Reshaping a helical minibinder against ribonuclease VapC

A binder for this site on ribonuclease VapC, from Verrucomicrobiota, has to solve two chemical problems at once. It must cover a patch of aromatic and aliphatic side chains while accommodating the arginines, lysines and glutamates around it. All structures and binding changes described here were predicted by a computational model, and none was observed experimentally.

The target sequence was: MTIVDTSVWIDFLEGGEHWTKERLKEKLGDRESLLYTEMILLEIIQGIRSREGRERIENEFGTLVLAAQKRSTTMLAAEIYQELQRKGFRIRSIIDCLIAATAIETGATILHKDRDFEVIAGHYPIITEKK

The starting 77-residue minibinder was: MSPEDEARLASAQSQLLRAAELRVAGASKEEVNLYKFLTLVAYLMLPEEGQRRFREFARSMSDPVSEAWDATQEFGR

Modelled complex:
Amino acid sequence: MTIVDTSVWIDFLEGGEHWTKERLKEKLGDRESLLYTEMILLEIIQGIRSREGRERIENEFGTLVLAAQKRSTTMLAAEIYQELQRKGFRIRSIIDCLIAATAIETGATILHKDRDFEVIAGHYPIITEKK
Amino acid sequence: MSPEDEARLASAQSQLLRAAELRVAGASKEEVNLYKFLTLVAYLMLPEEGQRRFREFARSMSDPVSEAWDATQEFGR
């Protein structure tokens, strides 16, 4: 199971050439192993100006597996953010902490192009995919 | 193919047609890329039979549609 972070989706959408694109294409061919979250979907569609475009993205994502998130996920995300901030690490998005907490609770790996996940991985038991 | 796979095939076909229309209209790169992305995502989620039927669809259609599929494949590289 793999959570594909917004950073990978946006890179693909923009025609990027990051190594994670081929990995995402592989996971789409095995979509049962690909997880998303409501916040990942929100981050993607917020950048799409047309209602038609947003609805089509929603329809495609609706066929993927929605990762389970609970109150414990929220509380763990807040803990990750506060602890790393207290230690002097700069995490740029609370959503990254929420994704990390989801990965811990589901046992999923994270496919990303956002260095925040490598900082989190130095302190919490998340596994990030490598080239 | 399952009814769900048939719906996904129809979605991929619809998105390719929209990409072709936007390309002919001279729409922005951002707008065209959205529909190339949507096409490729839906296509990659199809089983082999669905992917084969989609490629036959793209090849059998008008020149703007087959050109949009070529552009979509290049975009996916």

Binder helix 2 laid L34, F37, L38, L40, V41, L44 and M45 across a surface that included target W9, F12, L13, L28 and I57. Helix 1 faced the target's charged E52, R56 and E60, and F75 in helix 4 rested near target F12. Each candidate carried mutations in the binder and was compared with the template, meaning the best design up to that point.

The first candidate, Q15->E + F75->Y, gave a large predicted loss. In helix 1, Q15 had lain against target R56 and hydrogen-bonded to E60, while F75 had covered target F12, L13 and G15. The candidate could not be placed reliably on the target. A new negative charge near E60 or a hydroxyl on the nonpolar patch could have been responsible.

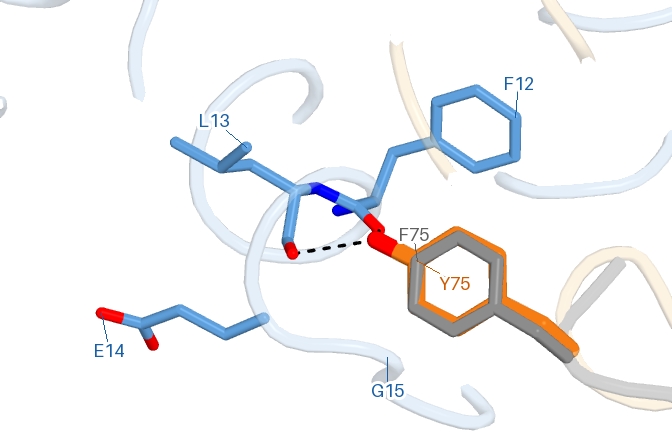
F75->Y beside target F12, L13, E14 and G15, with the old side chain gray, the new one orange and target residues blue. Each close-up shows one of several predicted models, with close polar atoms joined by dashes; the description keeps to bonds found in a majority of the models.

F54->V, in helix 3, was predicted to be very damaging. F54 had made no lasting contact with the target, yet the smaller valine left the binding mode uncertain. Interface contacts did not explain this result.

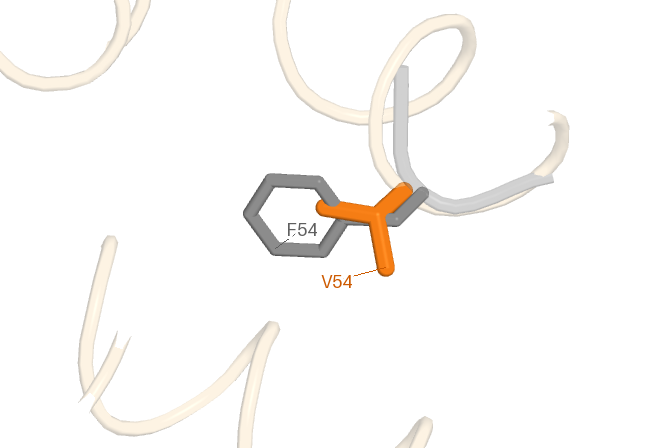
F54->V, with no target residue near enough to show.

Q15->D was predicted to diminish binding. Aspartate formed a salt bridge with target R56, but put a negative charge beside E60, where glutamine had made a hydrogen bond. Binder S11 and S14 lost their hydrogen bonds to target E60 and R56, so the new ion pair may have cost more than it supplied.

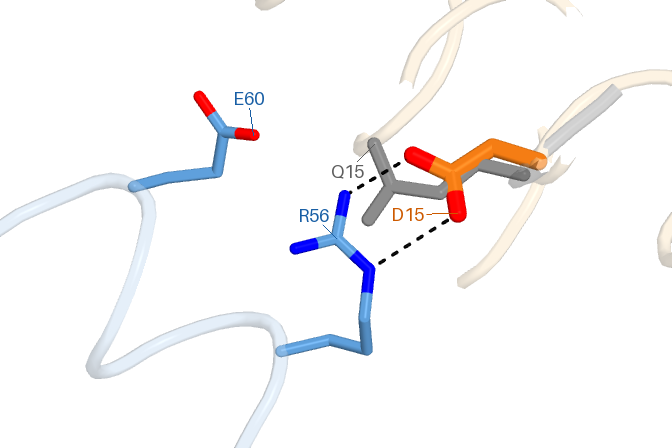
Q15->D with target R56 and E60.

V41->T brought a large predicted loss. Valine, in the middle of helix 2, had touched target L28, whereas threonine met L13 in a different binding arrangement. The two side chains have similar shapes, which suggested that a hydroxyl was poorly suited to this greasy spot.

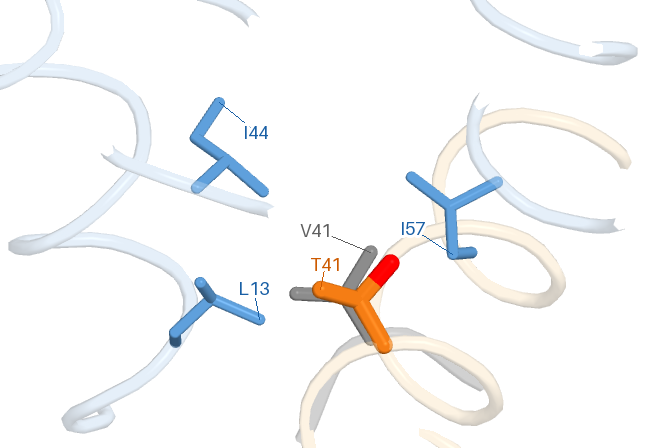
V41->T with target L13, I44 and I57.

A19->L, in helix 1, was predicted to be advantageous. Neither residue kept steady contact with the target. Elsewhere, binder Q15 gained a hydrogen bond to target R56, and binder Y35 lost one to E52. Leucine may have adjusted the packing of the binder's own helices, although the contacts did not establish this. This candidate became the template.

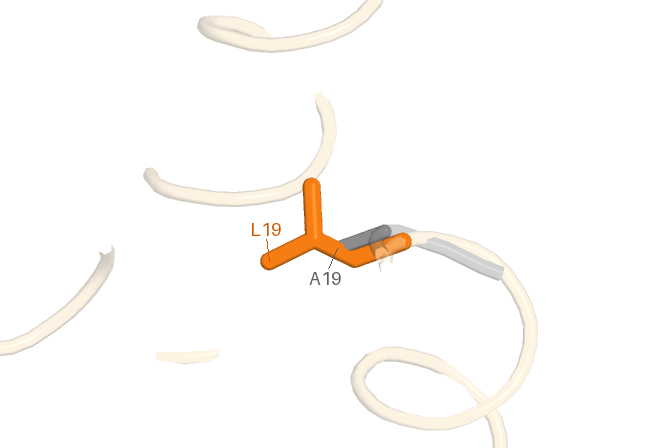
A19->L, with no target residue in range.

F37->W + L44->I was predicted to diminish binding sharply. Tryptophan kept the phenylalanine's contacts with target W9, F12 and L13 and also reached I57, while isoleucine still met target K25 and L28. However, binder F75 came away from target F12, and binder M45 from R31. The bigger ring or the altered branching may have disturbed the neighboring fit.

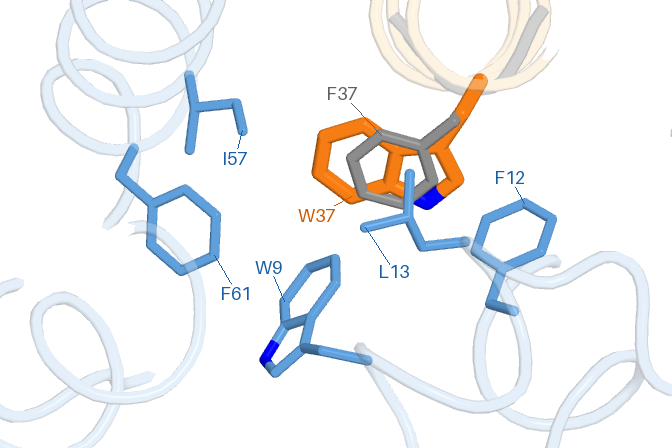
F37->W with target W9, F12, L13, I57 and F61.

For M45->R, the prediction was a large loss. Methionine, in helix 2, had lain against target L28, R31 and E60. The binder now docked differently, with arginine touching target G47 and hydrogen-bonding to the backbone of target I44. In this template, the added charge apparently did not suit the original arrangement.

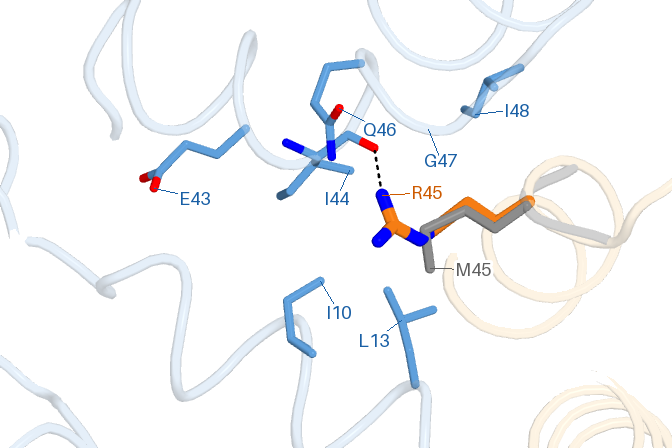
M45->R with target L13, I44, G47 and I48.

R8->P + L44->M produced a predicted loss. Proline removed a positive charge from beside target R31 and made no steady contact itself, while methionine retained the leucine's contacts with target K25 and L28. Proline may have strained helix 1, or the flexible methionine may have fitted less snugly, but the two effects were not separated.

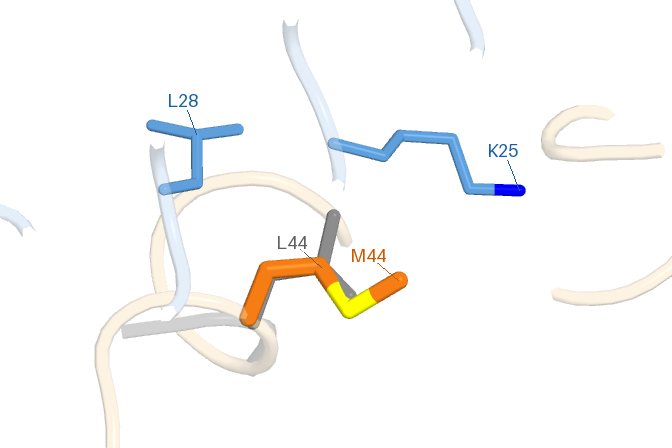
L44->M with target K25 and L28.

L40->I was predicted to be highly damaging. Both isomers touched target F12 from helix 2. Binder Y35 regained its hydrogen bond to target E52, but binder F75 left target L13, and binder S11 and Q15 lost bonds to E60 and R56. Branching closer to the backbone may have changed how the helix settled.

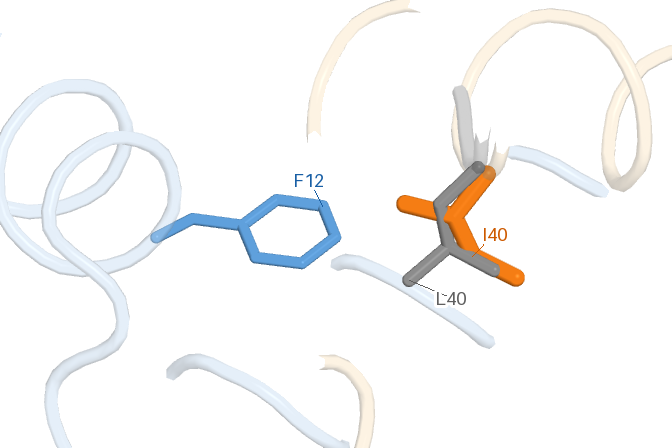
L40->I with target F12.

With N33->V came a large predicted loss. Asparagine, in helix 2, had only grazed target L13 and E14, and the candidate had no dependable docked position. Valine's lack of polarity or its weak helix preference might have mattered, since such a light contact explained little.

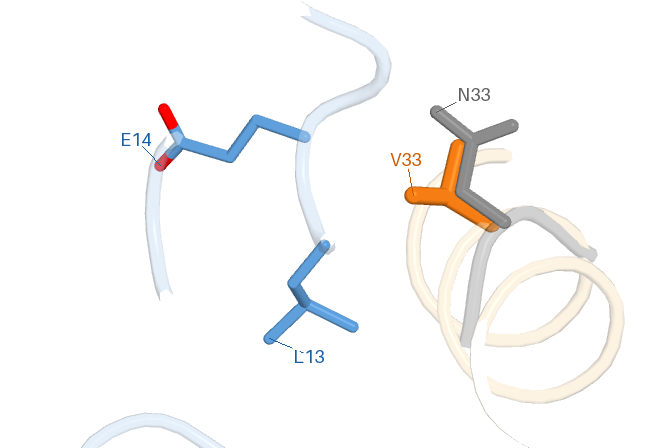
N33->V with target L13 and E14.

E4->P + F37->M was predicted to weaken binding greatly. E4, in helix 1, had merely brushed target R31, whereas F37 had nestled among target W9, F12 and L13. No convincing complex emerged. Losing the aromatic ring was a plausible cause, but the proline could also have contributed.

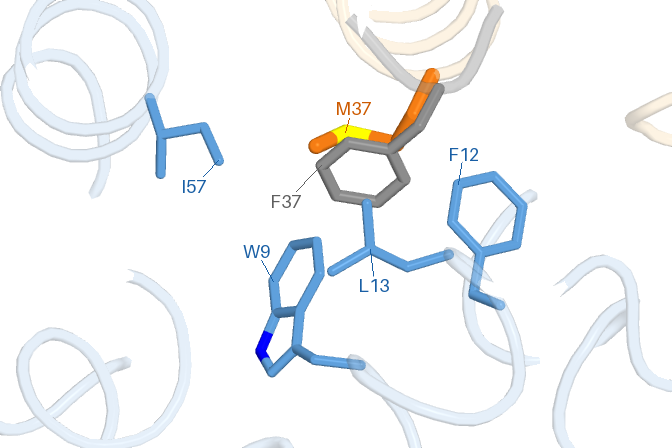
F37->M with target W9, F12, L13 and I57.

E30->D resulted in a large predicted loss. Glutamate, in helix 2, had formed a salt bridge with target R49. The binder shifted, leaving aspartate in faint contact with target G29 and separating binder F75 from target L13. The charge was unchanged, so the shorter reach may have been the problem.

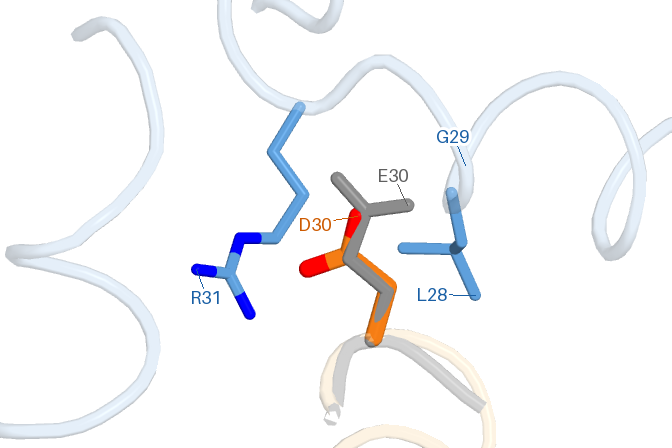
E30->D with target L28, G29 and R31.

Y35->G + L38->M was predicted to be severely damaging. Glycine all but lost the tyrosine's contact with target R56, while methionine kept the leucine's contacts with R56 and I57 and added E60. Binder S11, S14 and Q15 all lost hydrogen bonds, and binder R18 ended up near the like-charged target R56. The two original side chains may have helped organize this polar edge.

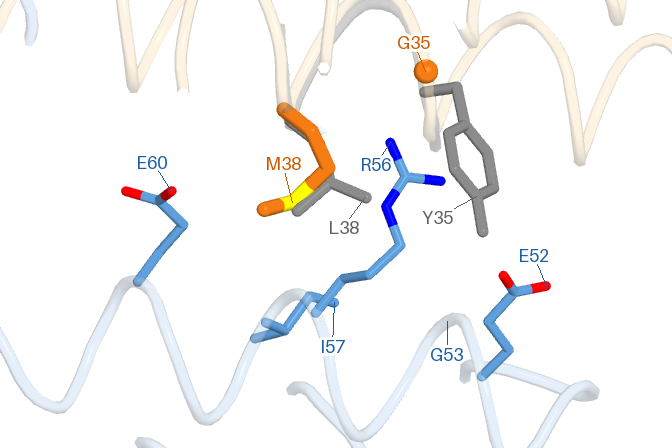
Y35->G + L38->M with target E52, G53, R56, I57 and E60.

L34->V + M45->K led to a large predicted loss. L34 had reached target L13, I48 and I57, and M45 had met target L28, R31 and E60. The candidate's placement was unresolved. Either shortening a hydrophobic anchor or introducing a charge beside R31 could have unsettled it.

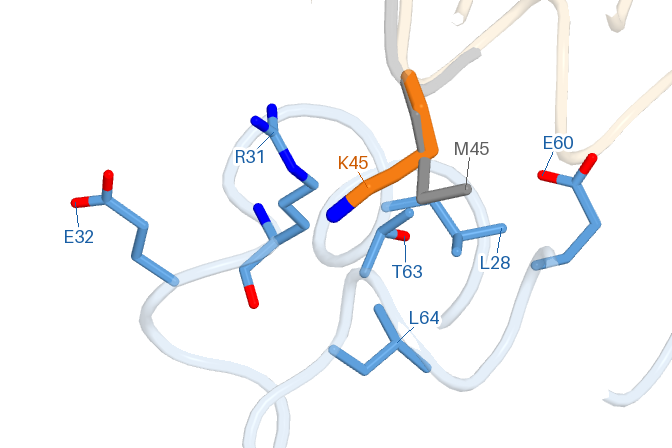
M45->K with target L28, R31, E60 and T63.

S14->A + E31->M was predicted to diminish binding substantially. Alanine could not keep the serine's hydrogen bond to target R56, and binder Q15 lost its bond to R56 too. Methionine, like the glutamate before it, only skimmed target S50. New links from binder D5 to target R31 and from binder Y35 to target E52 apparently did not compensate.

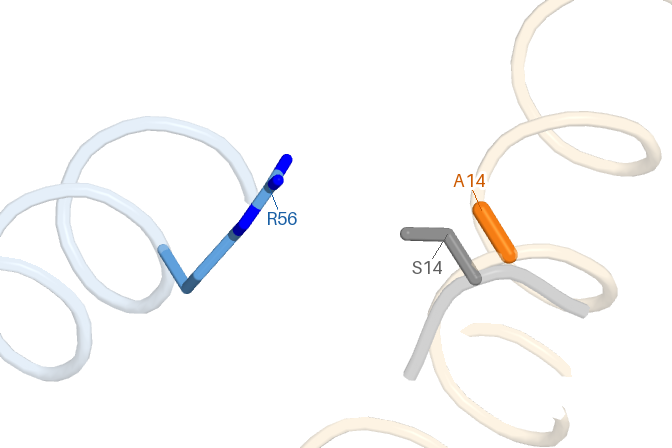
S14->A with target R56.

F54->V, now in the template containing L19, was predicted to boost binding. Position 54 still had no steady target contact, but binder Y35 recovered its hydrogen bond to target E52, and binder F37 reached target I57. Since this mutation had fared badly alongside A19, the larger leucine may have compensated for the smaller valine within the binder. The template now carried both L19 and V54.

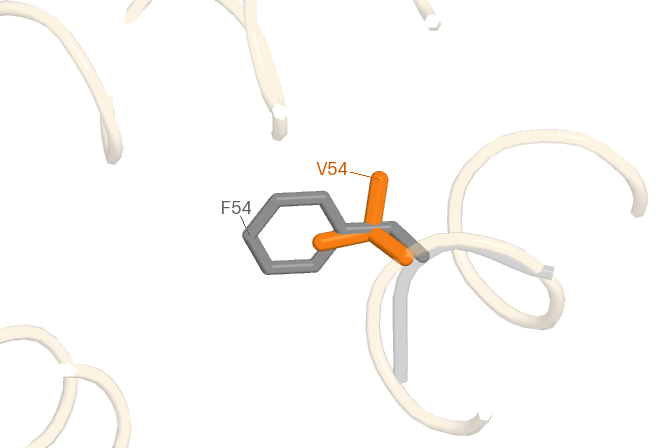
F54->V, with no target residue close enough to draw.

Q15->D, made in this template, gave a predicted loss. Aspartate again traded the hydrogen bond to target E60 for a salt bridge with R56. Binder D5 and R8 gained salt bridges with target R31 and E60, but binder S14 lost its bond to target R56, binder M45 left R31, and binder E31 approached the like-charged target E52. Extra ion pairs alone were not enough.

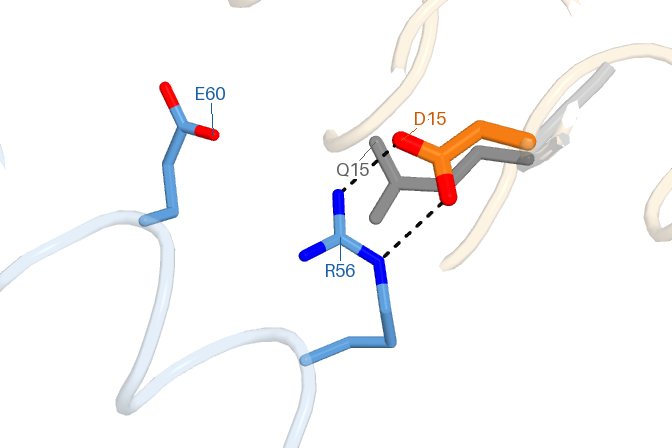
Q15->D with target R56 and E60.

Q15->D + M45->R was predicted to be advantageous. D15 paired with target R56, and the salt bridges from binder D5 and R8 appeared again. R45 kept the methionine's contact with target L28, formed a salt bridge with E60 and hydrogen-bonded to T63, with a backbone hydrogen bond also linking it to R31. Each mutation had been a predicted loss alone, although M45->R was tried only before V54 was present. Arginine may have offset the negative charge that aspartate brought near target E60. Both mutations entered the template.

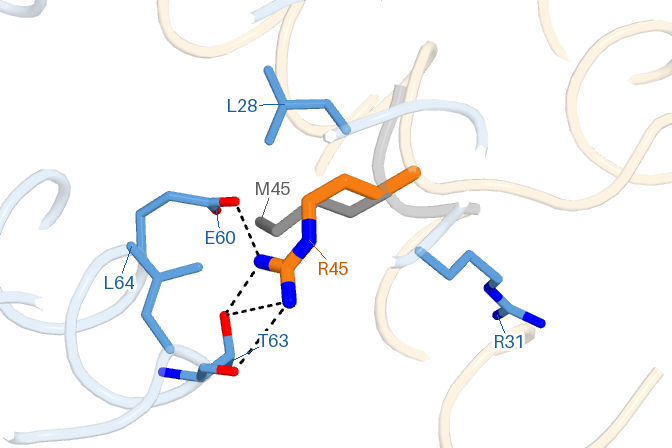
M45->R with target L28, R31, E60, T63 and L64.

F75->R was predicted to be damaging. Phenylalanine had covered target F12, L13 and G15, whereas arginine made only glancing contact with E17. The backbone hydrogen bonds tying binder G76 and R77 to target K25 and K21 also disappeared. The ring had probably held the binder's tail against the target.

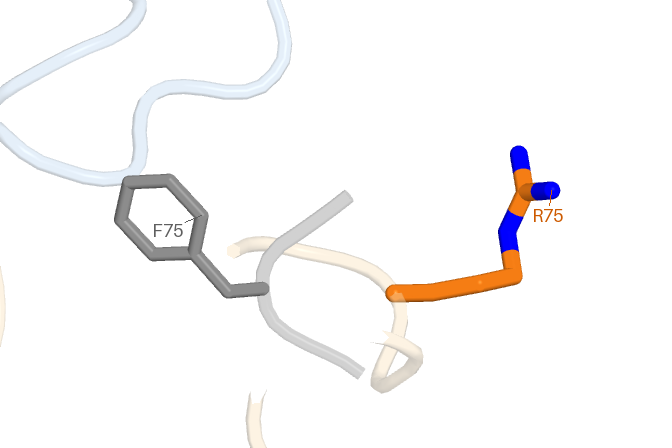
F75->R, with no target residue close enough to show.

The best design overall combined Q15->D + A19->L + M45->R + F54->V. It had a confidently modelled interface and a large predicted gain over the starting design.

Its sequence was: MSPEDEARLASAQSDLLRLAELRVAGASKEEVNLYKFLTLVAYLRLPEEGQRRVREFARSMSDPVSEAWDATQEFGR

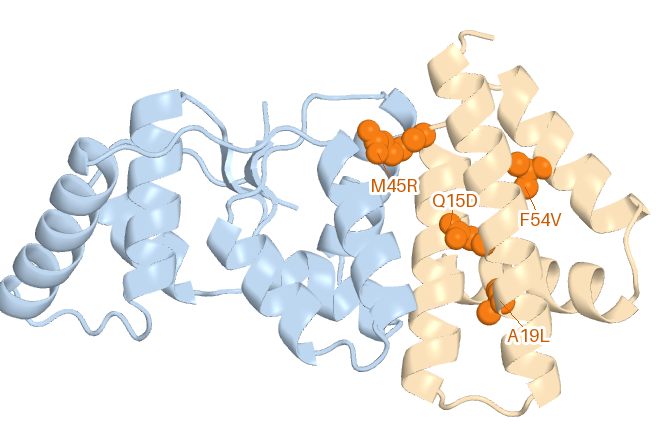
The final complex, with the target pale blue, the binder pale orange and the side chains that differ from the start as orange spheres.

At the center of this site, the predictions favored well-fitted hydrophobic side chains. Binder F37 and F75 supplied aromatic rings for the patch around target F12 and L13, with L40 also against F12. Binder L34 and L38 covered target I57, while V41 and L44 covered L28. Several of these were changed only in pairs, which left their individual contributions uncertain.

At the rim, the predictions favored charges arranged together: binder D15 against target R56, binder R8 and R45 against E60, binder D5 against R31, and binder R18, helped by a hydrogen bond from Y35, against E52. Away from the interface, they favored L19, and V54 once L19 was present. They disfavored a hydroxyl at binder position 41, isoleucine at 40, valine at 33, a shorter acid at 30 and arginine at 75, as well as introducing D15 or R45 without the other.